Student: What surface does this nanobody cover on its target, the BFN domain of rice bifunctional nuclease 1?

The target is: CVQNNPRVLRLRDSAPHHAIVLKMEDGSDLLLPIIVMETPSIMLLAALRNIRIPRPTIYNVVKEMTERMGYAVRLVRITEMVHDAYYSRLYLAKIGNEEETISLDLKPSDAINIAFRCKVPIQVNRRIAYNNGLKV

The starting binder is: EVQLVESGGRLVRTGGSLRLSCAASGDAFSIVQYGWFRQAPGKEREVVAEIERFSTSGWHADFVKGRFTISRDNAKNTVYLQMNSLKPEDTAVYYCAAGSPYSDGNDYDHWGQGTQVTVSS

A model of the two together, with the target as the first chain:
Amino acid sequence: CVQNNPRVLRLRDSAPHHAIVLKMEDGSDLLLPIIVMETPSIMLLAALRNIRIPRPTIYNVVKEMTERMGYAVRLVRITEMVHDAYYSRLYLAKIGNEEETISLDLKPSDAINIAFRCKVPIQVNRRIAYNNGLKV
Amino acid sequence: EVQLVESGGRLVRTGGSLRLSCAASGDAFSIVQYGWFRQAPGKEREVVAEIERFSTSGWHADFVKGRFTISRDNAKNTVYLQMNSLKPEDTAVYYCAAGSPYSDGNDYDHWGQGTQVTVSS
Repeated sequence: CVQNNPRVLRLRDSAPHHAIVLKMEDGSDLLLPIIVMETPSIMLLAALRNIRIPRPTIYNVVKEMTERMGYAVRLVRITEMVHDAYYSRLYLAKIGNEEETISLDLKPSDAINIAFRCKVPIQVNRRIAYNNGLKV
Repeated sequence: EVQLVESGGRLVRTGGSLRLSCAASGDAFSIVQYGWFRQAPGKEREVVAEIERFSTSGWHADFVKGRFTISRDNAKNTVYLQMNSLKPEDTAVYYCAAGSPYSDGNDYDHWGQGTQVTVSS
């Protein structure tokens, strides 16, 4: 359940909705749409399109700050769904010692934005992907 | 290197209860999830339950739902399987497994030696 190529989708028919779509790269070809707020979706889209932003985004600040404190982001993992909301964790490891790790809870939209900018994997718990994924 | 050591397997009577423990030790990778598996003689290994390292509840296979409960105590690097209402068909070697961030295409890359659970009539 490793995903390195998130996509942003806008669902417009009856009400404005934004989704980040994760394609599973484990041979299942499942698509996992995650409904997100507009601002994180736009920020991800800008990053996906390599649009230069004059001032650093909060996601760039997180990357820089953790690195200056001696930790590197290593992955984001979508871990569970509770009452139609997805949960995720951001995992970091100490630079020079991969065994020393920390993690924190984050909304998937923010975690995915960070993972893309850090160029690290986005994992999805297998049960989440199978239970909620759409067959292509 | 992560080492997983199961404990708590023993002989119990039908309808009894048992709690399995799995302690994780060594030069651990960041463990992202734990699983309990079992294998009865002559059968394929099958998943019993899984839990994300920081989740408070887990997933349970249908054949144990309502009877078994996976849990974890991260302060002790330990995962548990509470087994209630045991049946003879639950007789198997139970294995603890852990997945790390490096397990592309395989959710579990560390396995314990197993602990035998036997449920008598």

Tutor: It lies across several strands, reaching a loop and a helix. These structures and outcomes are predictions, so real binding may differ. Numbering runs sequentially along each chain, not by an antibody scheme. Each trial modifies the best design so far, the baseline.

Student: Binder E52, in CDR2, forms a salt bridge with target R77, hydrogen-bonds to N125 and rests against T79. D104, in CDR3, grazes target V2. Does E52M with D104V weaken or strengthen the association?

Tutor: It is predicted to weaken it greatly, leaving no reliable pose. Losing the salt bridge is a plausible cause, though this trial cannot separate the substitutions.

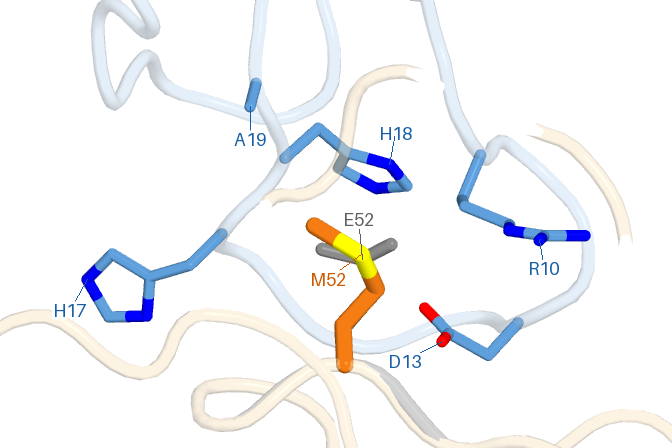
E52M near target R10, D13, H17, H18 and A19, with the old binder laid onto the new pose (old side chain gray, new orange, target blue). Dashes in these pictures mark polar contacts in a single prediction; a bond that most other predictions lack is treated as absent in the text.

Student: Binder S30 brushes target T101, and S55 hydrogen-bonds to target E80. Would S30T with S55A bind better or worse?

Tutor: About the same, by prediction. A55 still touches target E80, and binder T56 gains a backbone hydrogen bond to it, perhaps compensating.

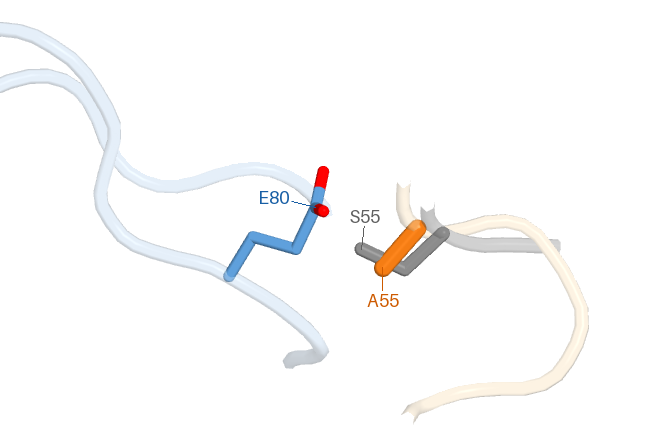
S55A with target E80.

Student: Binder G105, in CDR3, just reaches target R126. Would ordering G105N give me a better binder?

Tutor: No, an equivalent one is expected. N105 makes no lasting contact, and the pose shifts, trading some contacts for others.

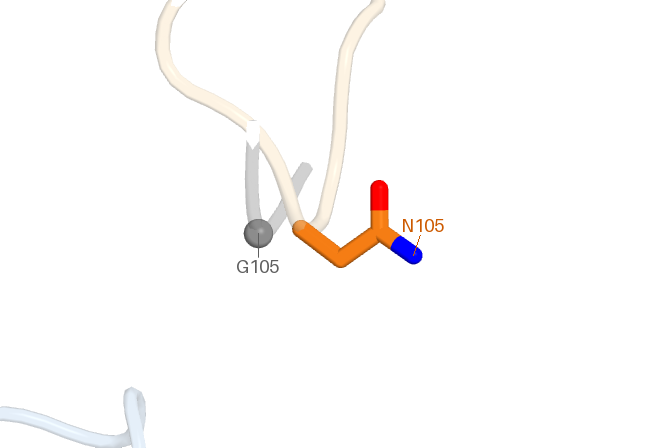
G105N, with no target residue close enough to draw.

Student: Does S55A alone, removing the hydroxyl that bonds to target E80, weaken or strengthen the association?

Tutor: Neither, in the model. Alanine sits against E80, so that hydrogen bond seems dispensable.

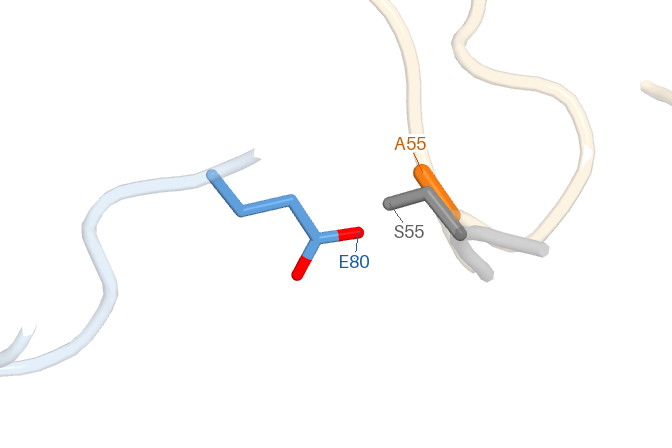
S55A beside target E80.

Student: Would D104K, reversing the charge that grazes target V2, bind better or worse?

Tutor: Predicted binding is about the same, and K104 has no stable contact. This tolerance points toward E52M as the trouble in the first trial.

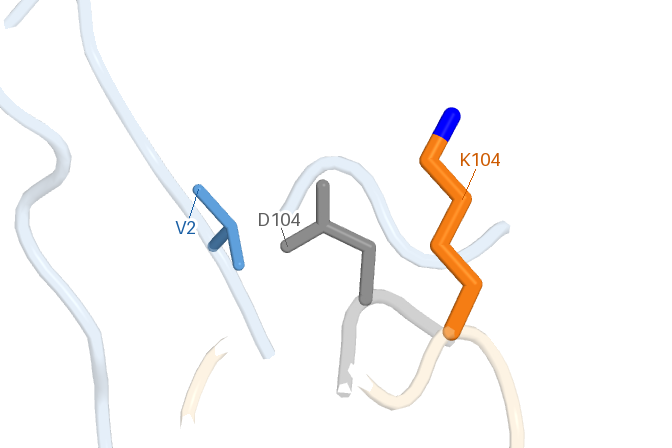
D104K with target V2.

Student: Binder P101, in CDR3, lies against target L75 and makes a backbone hydrogen bond to Q123. Would P101V give me a better binder?

Tutor: Yes, a better one is predicted, and it becomes the baseline. Valine loses that bond but touches both target L75 and Y91. Its branched, nonpolar side chain probably fits this hydrophobic patch better.

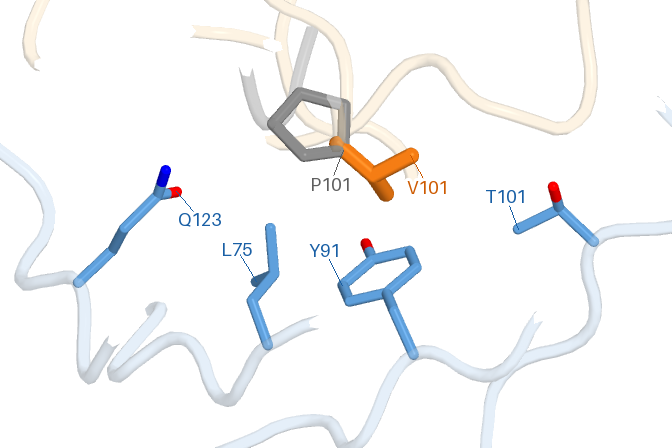
P101V with target L75, Y91, T101 and Q123.

Student: Binder F54, in CDR2, now leans on target R89, while G99, in CDR3, has no consistent partner. Does F54G with G99L weaken or strengthen the association?

Tutor: It strengthens the modelled association, and both are carried forward. G54 only skims target R89, and L99 skims target R77. Binder R53 gains contact with target Y91 and N106 bonds to the backbone of target C1, while D107 loses its salt bridge to target R126. The loops may settle better, but neither substitution can be credited alone.

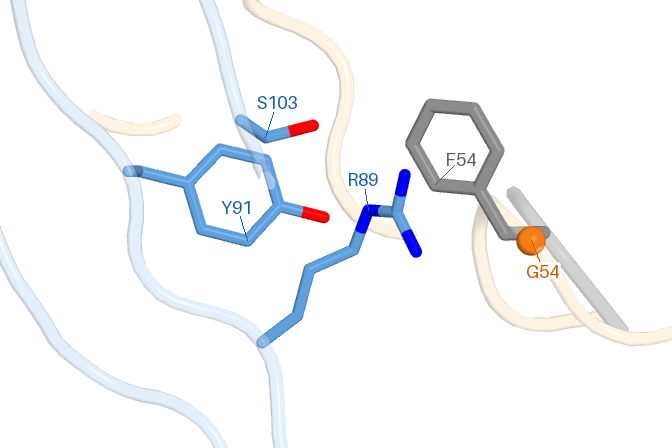
F54G with target R89, Y91 and S103.

Student: Binder E52 still engages target R77, T79 and N125. Would E52H bind better or worse than this baseline?

Tutor: Far worse, the model predicts, with no dependable pose. Histidine, like methionine, lacks the negative charge that presumably anchors the binder on R77.

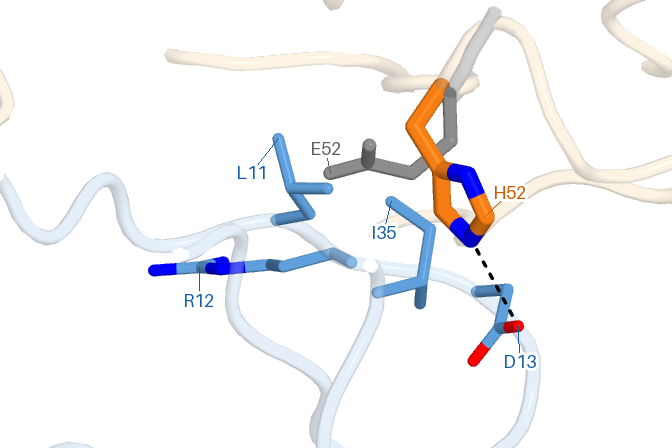
E52H near target L11, R12, D13 and I35, with the old binder laid onto the new pose.

Student: Binder D27, in CDR1, touches E99 in the target's loop. Would ordering D27N give me a better binder?

Tutor: No, its computed binding is equivalent. N27 keeps that contact and hydrogen-bonds to the backbone of target E98, but losses elsewhere may offset this.

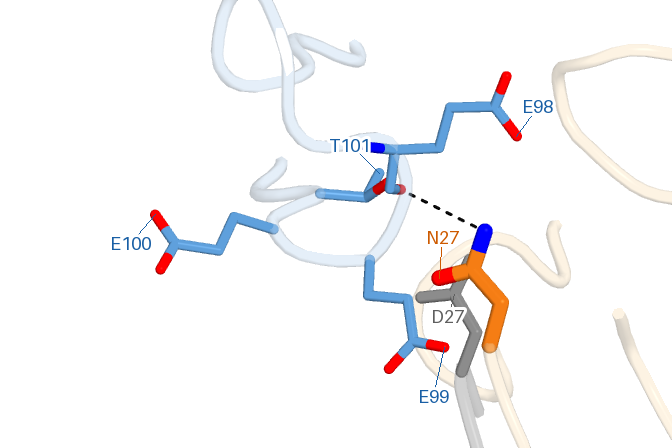
D27N with target E98, E99, E100 and T101.

Student: Nearby, binder F29 rests on target T101. Does F29S weaken or strengthen the association?

Tutor: It strengthens it slightly in the prediction and joins the baseline. Serine keeps the contact and adds a hydrogen bond to the backbone of T101, which likely suits a small polar group better than a ring.

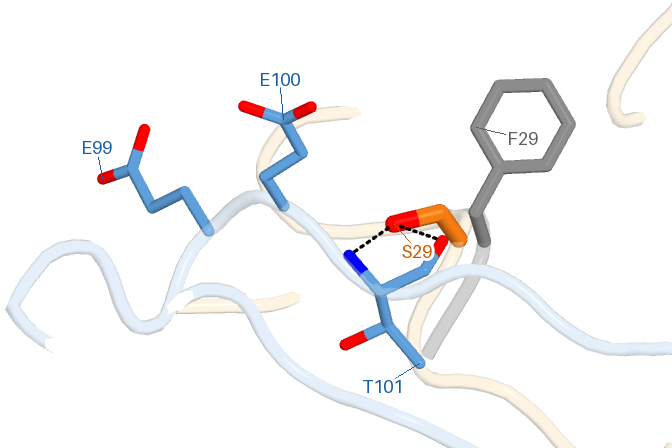
F29S with target E99, E100 and T101.

Student: Binder R53, in CDR2, lies against target Y91. Would R53K bind better or worse?

Tutor: Neither is expected. Lysine also reaches Y91, suggesting that either long, positive side chain serves.

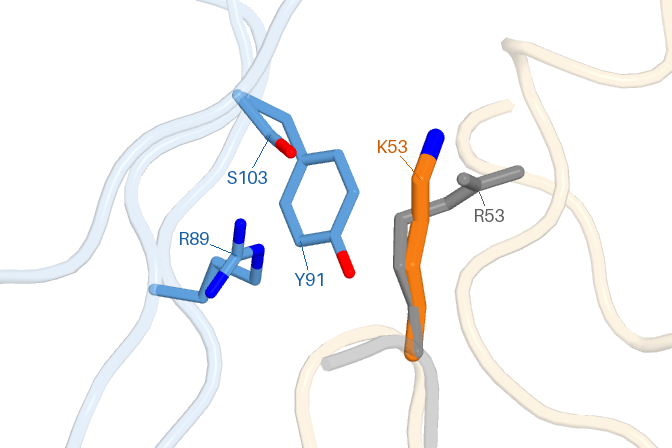
R53K with target R89, Y91 and S103.

Student: Binder Q33, in CDR1, hydrogen-bonds to target R77 and N125. Would Q33E give me a better binder?

Tutor: No, an equivalent one, as modelled. A salt bridge to R77 replaces those hydrogen bonds, apparently an even trade.

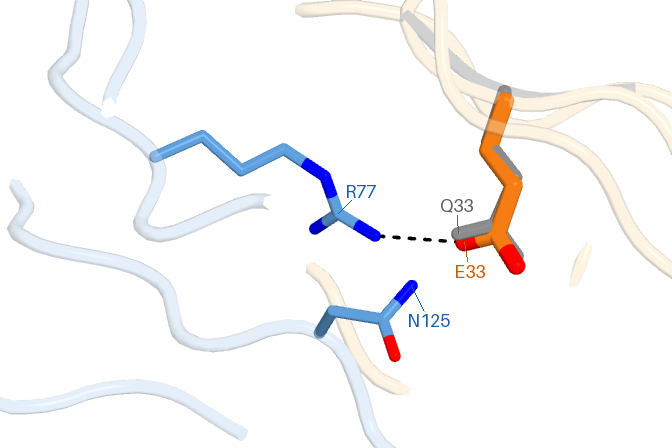
Q33E with target R77 and N125.

Student: Binder I31 lightly brushes target Y91. Does I31M weaken or strengthen the association?

Tutor: It is predicted to do neither. Methionine finds no steady partner, so this side chain probably contributes little.

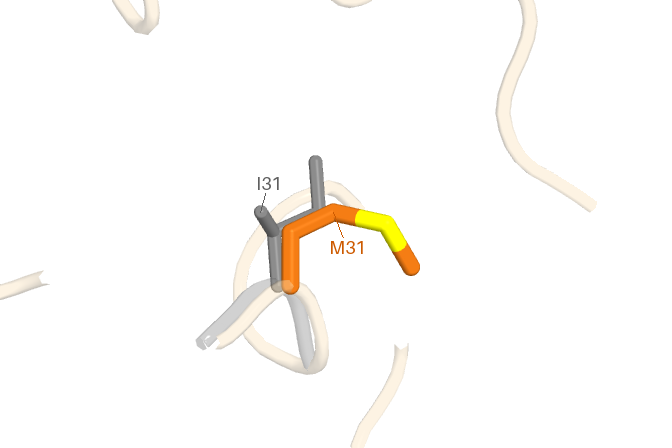
I31M, with no target residue near enough to show.

Student: Binder W59, in CDR2, sits against R127 on the target's helix. Would W59Y bind better or worse?

Tutor: About the same, computationally. Tyrosine keeps the contact, and either aromatic face can plausibly support the arginine.

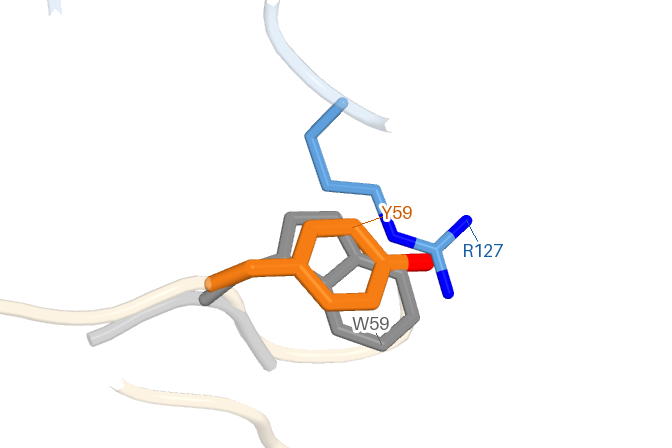
W59Y with target R127.

Student: Binder S55 hydrogen-bonds to target E80, and G105 now grazes target C1, V2 and Q123. Would ordering S55R with G105T give me a better binder?

Tutor: No, a worse one is predicted, although R55 forms a salt bridge with target E80 and T105 meets target Q3. Binder E52 loses its packing against target N125, but the contacts do not clearly explain the decline or single out either substitution.

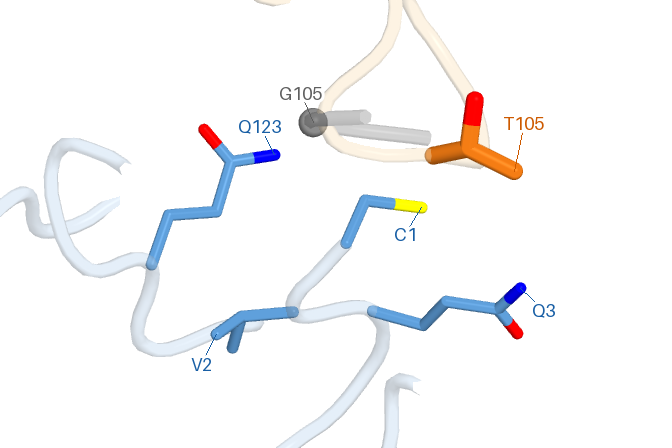
G105T with target C1, V2, Q3 and Q123.

Student: Binder L99 skims target R77. Does L99I weaken or strengthen the association?

Tutor: Neither, by prediction. Isoleucine touches R77 just as lightly, so the branching seems unimportant.

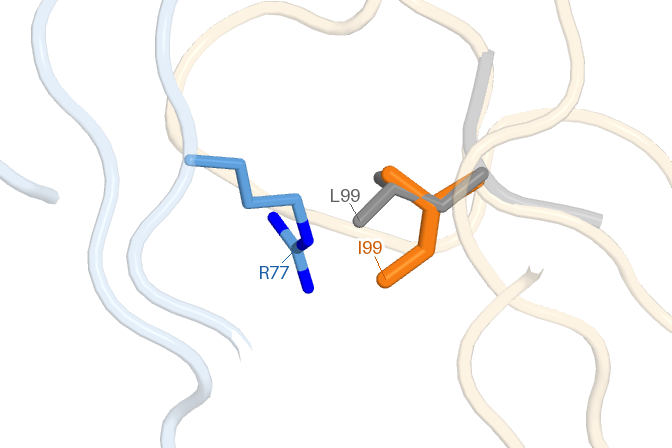
L99I with target R77.

Student: Would G105L, replacing the glycine that grazes target C1, V2 and Q123, bind better or worse?

Tutor: Worse, in the model, despite a backbone hydrogen bond from L105 to target R126. Asparagine is tolerated on an earlier baseline, so nonpolar bulk may be the problem, though the contacts do not establish that.

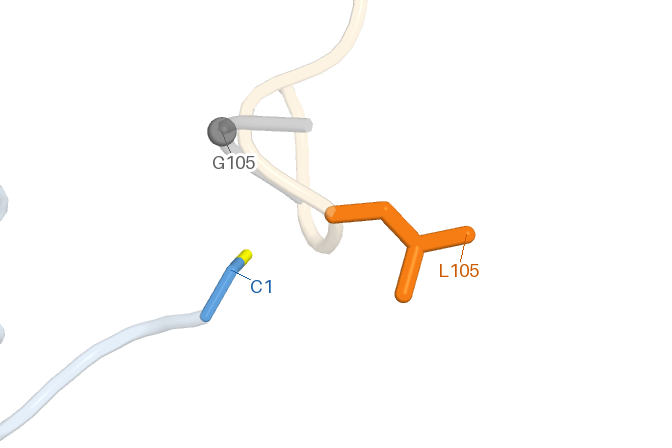
G105L near target C1, with the old binder laid onto the new pose.

Student: Which design is best overall?

Tutor: The one carrying F29S, F54G, G99L and P101V. It is predicted to bind far better than the start, with a confidently modelled interface.

Its sequence is: EVQLVESGGRLVRTGGSLRLSCAASGDASSIVQYGWFRQAPGKEREVVAEIERGSTSGWHADFVKGRFTISRDNAKNTVYLQMNSLKPEDTAVYYCAALSVYSDGNDYDHWGQGTQVTVSS

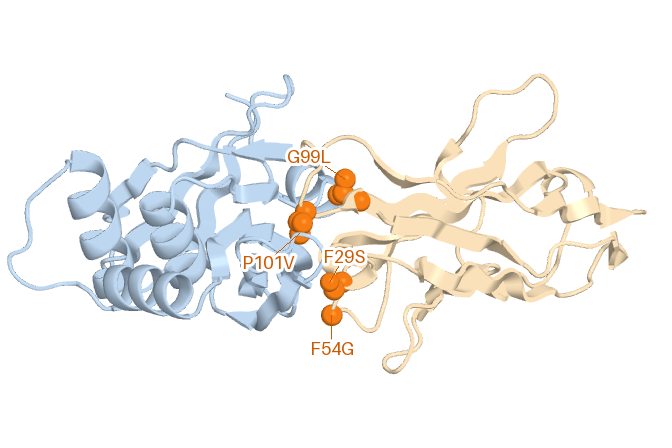
The final complex, with the target pale blue, the binder pale orange and the changed side chains as orange spheres.

Student: What does this target want from a binder?

Tutor: Above all, the predictions favor glutamate at binder position 52, facing target R77 and N125, with glutamine or glutamate at 33 also meeting R77. They favor nonpolar valine at 101 against target L75 and Y91 and, slightly, serine at 29 bonding to the backbone of target T101. Glycine at 54 and leucine at 99 are favored as a pair, with isoleucine equally good at 99.

Either tryptophan or tyrosine at binder position 59 covers target R127, and either arginine or lysine at 53 covers target Y91. Binder V32 also touches Y91, and binder E50 pairs with R127, but neither is varied.

The predictions argue against removing the charge at binder position 52, placing leucine at 105, or combining S55R with G105T. An added hydrogen bond or salt bridge does not by itself mean better predicted binding.